The starting design is a 94-residue helical minibinder that rests its first two helices against a PDZ domain-containing protein from Blastopirellula marina. All structures and binding outcomes here are computed predictions, not measurements.

Target: MTSWDLSRQVFGGMRLKDLEPQQRKDLGLSDDQLGLAVRHVGKYGDHAVAQKAGVQVGDVITSIAGIEDNVNESNLLARLANETKRGQEVEVTLLRNGKTQRTNFRLQ

Starting design: SQEELDAVRSLIYDLLLILDEKGDTPSQQNLYRDLKEVVEVIEELSLEQLVELIRRIASAEEIISLLEEIAKVSDPEMRAFVEEVIRRVREAAQ

Here is the predicted structure of the unmutated complex.
Amino acid sequence: MTSWDLSRQVFGGMRLKDLEPQQRKDLGLSDDQLGLAVRHVGKYGDHAVAQKAGVQVGDVITSIAGIEDNVNESNLLARLANETKRGQEVEVTLLRNGKTQRTNFRLQ
Amino acid sequence: SQEELDAVRSLIYDLLLILDEKGDTPSQQNLYRDLKEVVEVIEELSLEQLVELIRRIASAEEIISLLEEIAKVSDPEMRAFVEEVIRRVREAAQ
């Protein structure tokens, strides 16, 4: 199963990237805290779930489904694939314009 | 540049979305599959390497057709970028 398919299943169709160390510092993120930038958000079908929940490119994900550790996208996808179920509602916490936002969406 | 590389990576994701929705020929289905594999290594590729890999798996005509679909649903800034990519693909095919 590819990371593209996993993104549809456990990320609501968003794709994430690492932040540079200076970006983490500027955002006030500790070294052990999750901080992945949204690089792409799907626009339709089963890939649009995060978009419909209000996630935007440039948001920084700091928590998803209770996971808050500093891991990269690949490890986060793998953990969610192992720790969640189809149809599960997951909560997402993100930073946008220096402010914390919370949303949720249902996994595929 | 890193900014250009990020933009091209985002464009690869948009190609996948278009193919998922509208890709109904065997060639388009093969490209969808191949692009999913490109995504698995996309973080390890330089811009030059990514462009060369795409050129190996899709014809200029296929890429231009998909880029035109993306441009139709893009905001003006993204559309301008996509139109520049189309121009470069056409030029390289000559």
């Amino acid at each position: 199963m590819t990371s593209w398919d996993l993104s549809r299943q456990v990320f609501g169709g968003m794709r994430l990237k690492d932040l540079e160390p200076q970006q983490r510092k500027d955002l006030g993120l500790s070294d052990d805290q999750l901080g992945l930038a949204v690089r792409h958000v799907g626009k339709y079908g089963d890939h649009a779930v995060a978009q419909k929940a209000g996630v935007q490119v440039g948001d920084v994900i700091t928590s998803i489904a209770g996971i808050e550790d500093n891991v990269n996208e690949s490890n986060l996808l793998a953990r969610l694939a192992n720790e969640t179920k189809r149809g599960q509602e997951v909560e997402v916490t993100l930073l946008r314009n220096g402010k914390t936002q919370r949303t949720n969406f249902r996994l595929q | 540049s890193q900014e250009e590389l990020d933009a091209v990576r985002s464009l690869i994701y948009d190609l996948l979305l278009i193919l998922d929705e509208k890709g109904d020929t065997p060639s388009q289905q093969n490209l969808y599959r191949d692009l999913k594999e490109v995504v698995e290594v996309i973080e390890e590729l330089s811009l030059e390497q990514l462009v060369e890999l795409i050129r190996r798996i899709a014809s200029a005509e296929e890429i231009i057709s998909l880029l035109e679909e993306i441009a139709k649903v893009s905001d003006p800034e993204m559309r301008a970028f996509v139109e520049e990519v189309i121009r470069r693909v056409r030029e390289a095919a000559q």

The binder's Tyr13, Leu16, Leu17, Tyr32 and Lys36 surround target Trp4, and Leu17 also reaches the target's Gly42–His47 loop. Binder Asp6, Lys36 and Glu43 form salt bridges with target Lys17, Asp5 and Arg39, respectively. Every substitution below is made in the binder, and each mutant is compared with the running best.

## Positions 6 and 78

How does glutamate in place of Asp6, with leucine in place of Met78, affect recognition of the target?

Predicted recognition improves, and this mutant becomes the running best. Asp6, on helix 1, pairs only with target Lys17, while the longer glutamate also reaches Arg39. Position 78 makes no lasting target contact with either side chain. The extra salt bridge is a plausible cause, though neither substitution is tested alone.

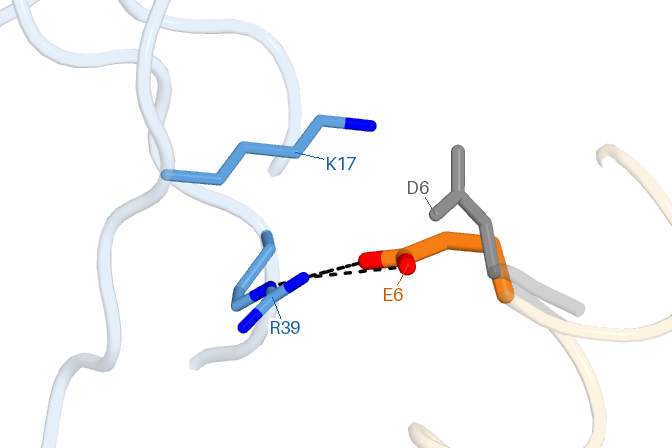
Glutamate in place of Asp6, with the old side chain gray, the new one orange, and target Lys17 and Arg39 blue. Each close-up shows one of several predicted models, with close polar atoms joined by dashes; the text counts only contacts that most of the models share.

## Position 6

What affinity change is expected from histidine in place of Glu6?

A large predicted decrease, with no reliable bound arrangement. Histidine lacks the negative charge that pairs with target Lys17 and Arg39, which probably matters in this design.

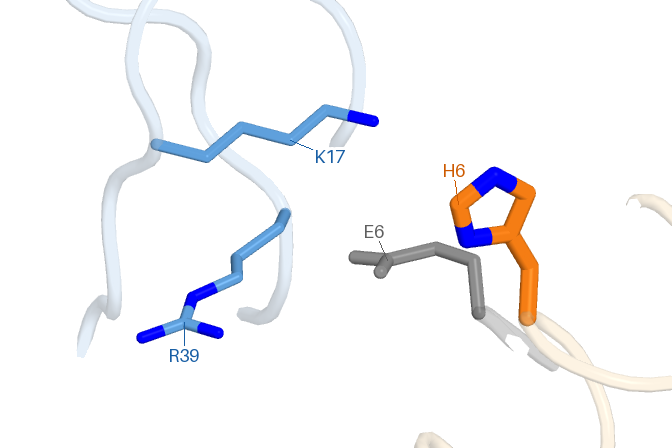
Histidine in place of Glu6, with target Lys17 and Arg39.

## Position 9

What's the binding verdict on methionine in place of Arg9?

Unfavorable: much weaker predicted binding, with the binder's placement uncertain. Arg9, on helix 1, lies near target Arg39, so removing its charge should relieve repulsion. The contacts don't explain the loss.

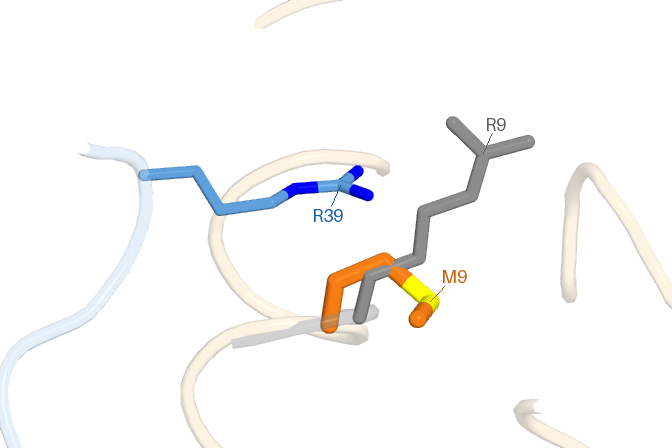
Methionine in place of Arg9, with target Arg39.

## Position 32

How would you describe the impact of leucine in place of Tyr32?

Strongly negative, as modelled. Tyr32, on helix 2, hydrogen-bonds to target Trp4, whereas leucine has no hydroxyl and keeps no contact. Binder Tyr13 also loses touch with target Arg39. New hydrogen bonds from binder Asp20 to target Trp4 and His47 apparently cannot compensate.

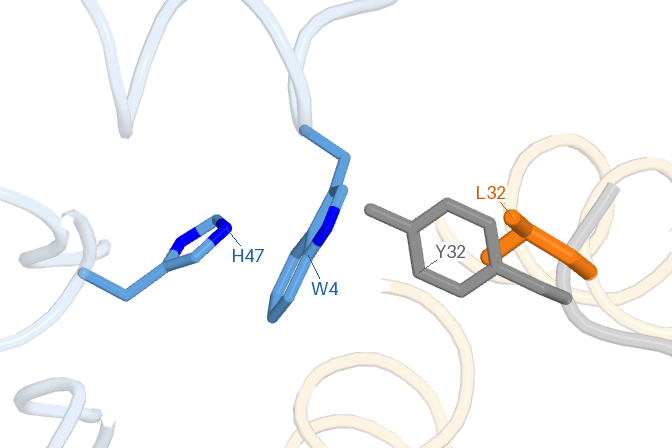
Leucine in place of Tyr32, with target Trp4 and His47.

## Positions 16 and 39

Would arginine in place of Leu16, with asparagine in place of Val39, be a step forward or backward?

Backward: predicted binding worsens sharply, and no convincing complex emerges. Leu16 lies against target Trp4, while Val39 only grazes target Ser3 and Arg15. Making two hydrophobic positions polar may disturb the interface or the binder's own packing.

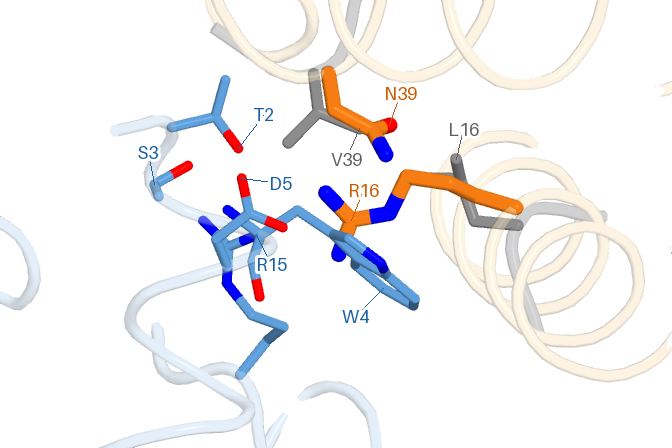
Arginine in place of Leu16 and asparagine in place of Val39, overlaid on the earlier pose, with target Ser3, Trp4 and Arg15.

## Positions 16 and 17

Does lysine in place of both Leu16 and Leu17 strengthen, weaken or preserve binding?

It greatly weakens binding, by this prediction, and leaves the docking unclear. Both leucines cover target Trp4, and burying charges against that ring is probably costly.

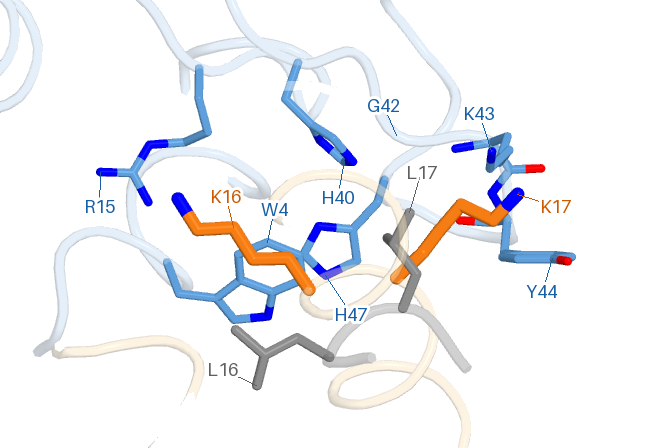
Lysine in place of Leu16 and Leu17, overlaid on the earlier pose, with target Trp4, His40, Tyr44 and His47.

## Positions 9 and 37

What happens to recognition with tyrosine in place of Arg9 and valine in place of Glu37?

Predicted recognition suffers. Tyr9 rests against target Arg39, position 37 loses a faint contact with target Thr2, and binder Asp20 gains a hydrogen bond to target His47. These changes look harmless and leave the decline unexplained.

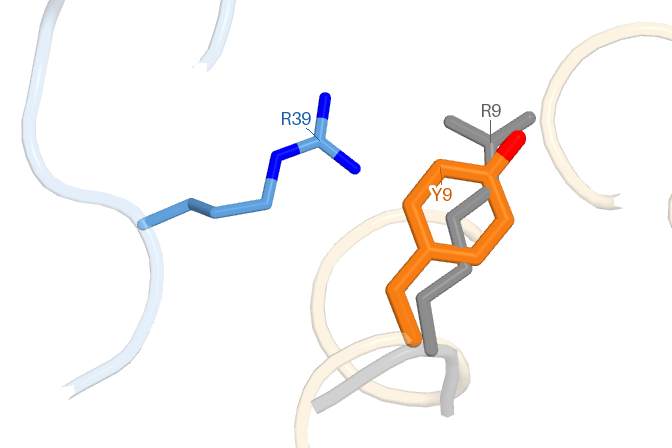
Tyrosine in place of Arg9, with target Arg39.

## Position 17

What is the expected affinity change for phenylalanine in place of Leu17?

A steep computed decrease, without a dependable pose. Leu17 fits among target Trp4, His40, Gly42, Tyr44 and His47, where a rigid aromatic ring may be too bulky.

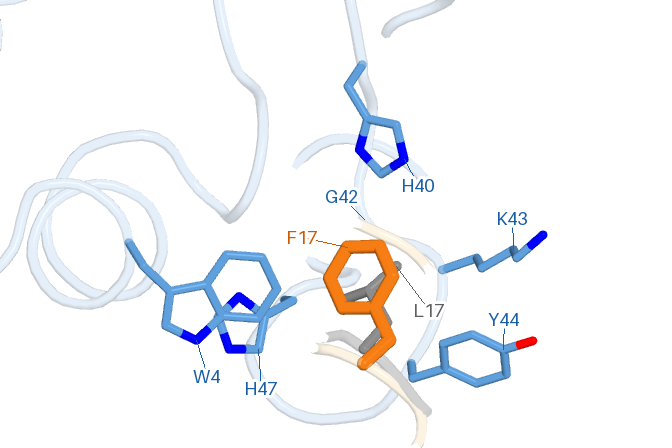
Phenylalanine in place of Leu17, with target Trp4, His40, Tyr44 and His47.

## Positions 6 and 16

What's the verdict on tryptophan in place of Glu6, with isoleucine in place of Leu16?

Unfavorable: far weaker modelled binding and no clear placement. Tryptophan cannot form salt bridges with target Lys17 and Arg39, and isoleucine's branching may suit the helix or target Trp4 less well. Either could be responsible.

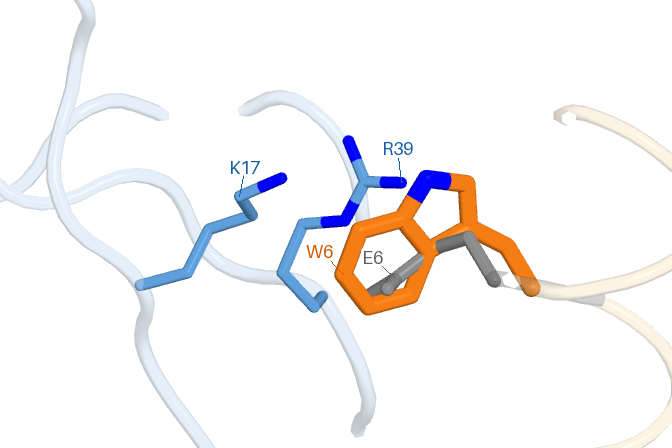
Tryptophan in place of Glu6, with target Lys17 and Arg39.

## Positions 6 and 21

What impact does asparagine in place of Glu6, with tyrosine in place of Glu21, have on binding?

A strongly negative one, the prediction says. Neutral Asn6 loses both salt bridges. Tyr21 leans on target Gly45, where glutamate only brushes Tyr44 and Gly45. Binder Asp20 gains links to target Arg8 and His47, and binder Tyr32 settles against target Trp4, yet these additions do not rescue the mutant.

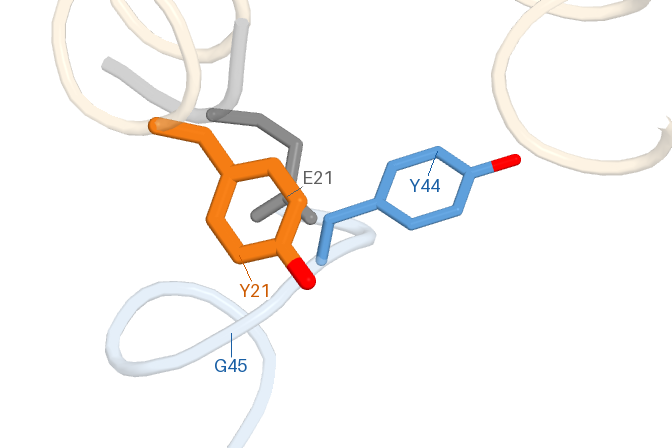
Tyrosine in place of Glu21, with target Tyr44 and Gly45.

## Positions 16 and 43

Is glutamate in place of Leu16, with tyrosine in place of Glu43, a step forward or backward?

A long step backward in predicted binding, with no trustworthy pose. One substitution puts a charge at the hydrophobic contact with target Trp4, and the other removes an acid paired with target Arg39. Both plausibly hurt.

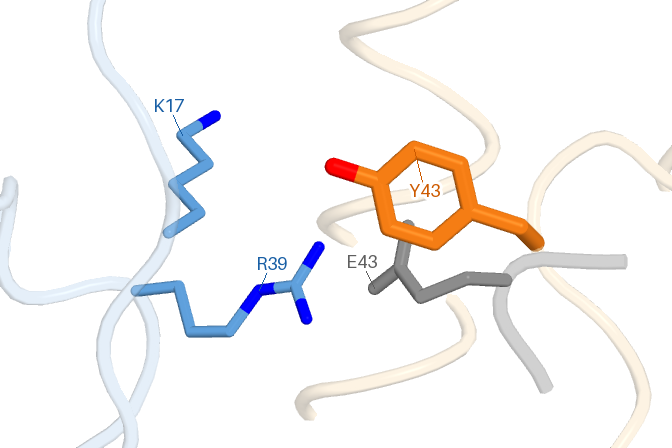
Tyrosine in place of Glu43, overlaid on the earlier pose, with target Lys17 and Arg39.

## Positions 37 and 43

Would you estimate that aspartate in place of Glu37, with arginine in place of Glu43, strengthens, weakens or preserves binding?

It weakens it severely, by the computed estimate, and the complex is poorly defined. Glu37 hardly meets target Thr2, so the likelier cause is the charge reversal at position 43, opposite target Arg39.

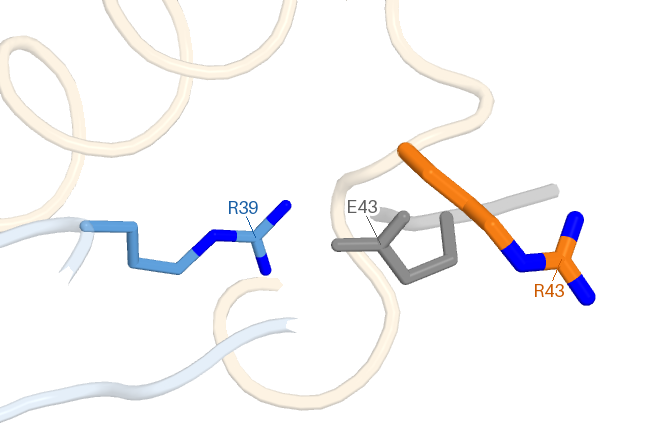
Arginine in place of Glu43, overlaid on the earlier pose, with target Arg39.

## Positions 13 and 40

How does recognition respond to phenylalanine in place of Tyr13 and arginine in place of Glu40?

Predicted recognition suffers badly, and the binder finds no settled position. In the running best, Tyr13 touches target Trp4, Arg15, Arg39 and His40 and hydrogen-bonds to Arg39, while Glu40 hydrogen-bonds to target Ser3, including its backbone. Losing either the hydroxyl or the carboxylate could explain the result.

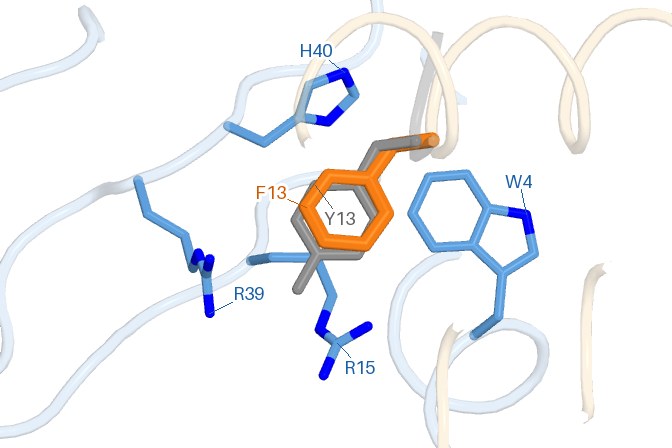
Phenylalanine in place of Tyr13, with target Trp4, Arg15, Arg39 and His40.

## Position 17 again

What affinity change is expected from alanine in place of Leu17?

A predicted increase, making this mutant the running best. Alanine still touches target Trp4, Tyr44 and His47 but gives up His40 and Gly42. Binder Ser10 now hydrogen-bonds to target His40, binder Asp14 meets target Tyr44, and binder Asp20 pairs with target Arg8. A small side chain may let helix 1 seat differently, consistent with phenylalanine's poor showing.

Meanwhile, binder Tyr13 stops packing against target Arg39 and binder Glu6 loses both salt bridges, so those contacts seem dispensable in this arrangement.

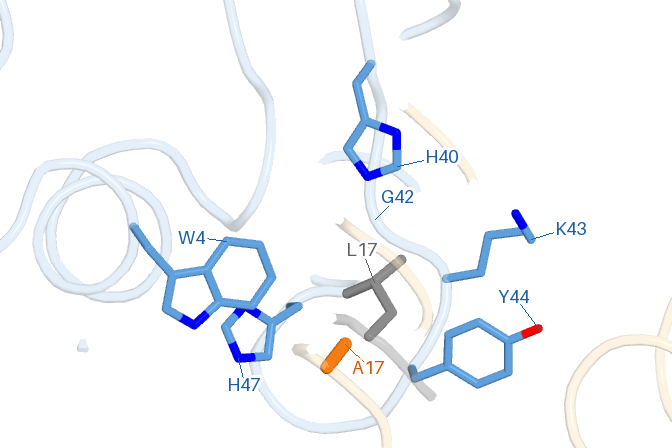
Alanine in place of Leu17, with target Trp4, His40, Tyr44 and His47.

## Positions 20 and 24

What's the binding verdict on glutamate in place of Asp20, with arginine in place of Asp24?

Favorable: stronger predicted binding, and both substitutions join the running best. Glu20, on helix 1, keeps the salt bridge to target Arg8 and the hydrogen bond to His47, and adds a hydrogen bond to Trp4. Its reach may outweigh its closeness to target Asp5 and Asp46 and the loss of binder Tyr32's packing against Trp4. Loop position 24 has no persistent target contact before or after, but may still contribute.

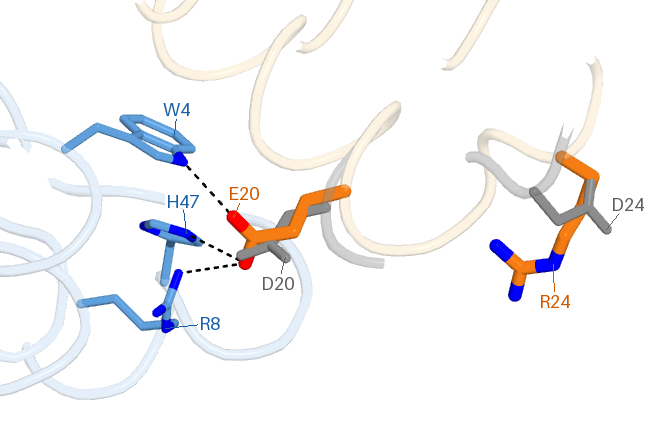
Glutamate in place of Asp20 and arginine in place of Asp24, with target Trp4, Arg8 and His47.

## Position 92

How would you describe the impact of valine in place of Ala92?

Negative, as predicted. Neither side chain at this helix 5 position engages the target. Target Tyr44 trades binder Asp14 and Ile18 for Glu21 and Leu78, and binder Phe81 meets target Lys43. This suggests an indirect shift, though its cost is unexplained.

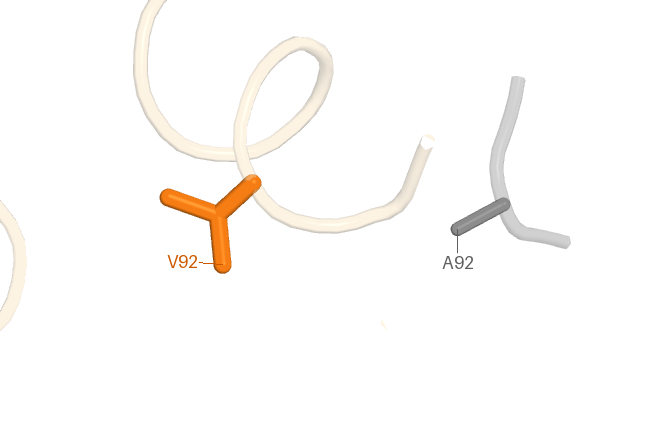
Valine in place of Ala92, with the old binder overlaid on the new pose and no target residue near enough to draw.

## What the target wants

The best design overall carries Glu6, Ala17, Glu20, Arg24 and Leu78. It is predicted to bind far better than the start, with a confidently modelled interface.

Final design: SQEELEAVRSLIYDLLAILEEKGRTPSQQNLYRDLKEVVEVIEELSLEQLVELIRRIASAEEIISLLEEIAKVSDPELRAFVEEVIRRVREAAQ

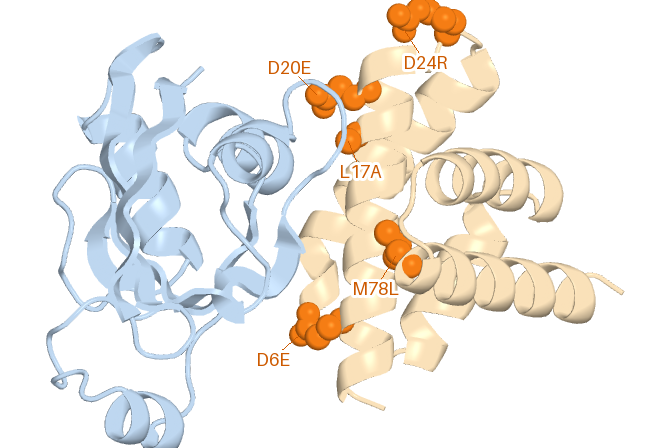
The final complex, with the target pale blue, the binder pale orange and side chains that differ from the start as orange spheres.

The predictions favor enclosing target Trp4 with tyrosines at binder positions 13 and 32, leucine at 16, a small alanine at 17 and lysine at 36, which also pairs with target Asp5. Hydrophobic binder residues Ile18, Ile70 and Val73 support target Tyr44, though they are not varied.

Around that core, the favored design offers acids: Glu20 for target Arg8, Trp4 and His47, Asp14 for target Lys43, Glu40 for target Ser3, and Glu43 for target Arg39. The predictions also favor keeping binder Arg9 and Ala92, for unclear reasons. They disfavor an aromatic ring at binder position 17 and leucine at 32 and, judging only from paired substitutions, charges at 16 or 17 and the loss of the acids at 40 or 43.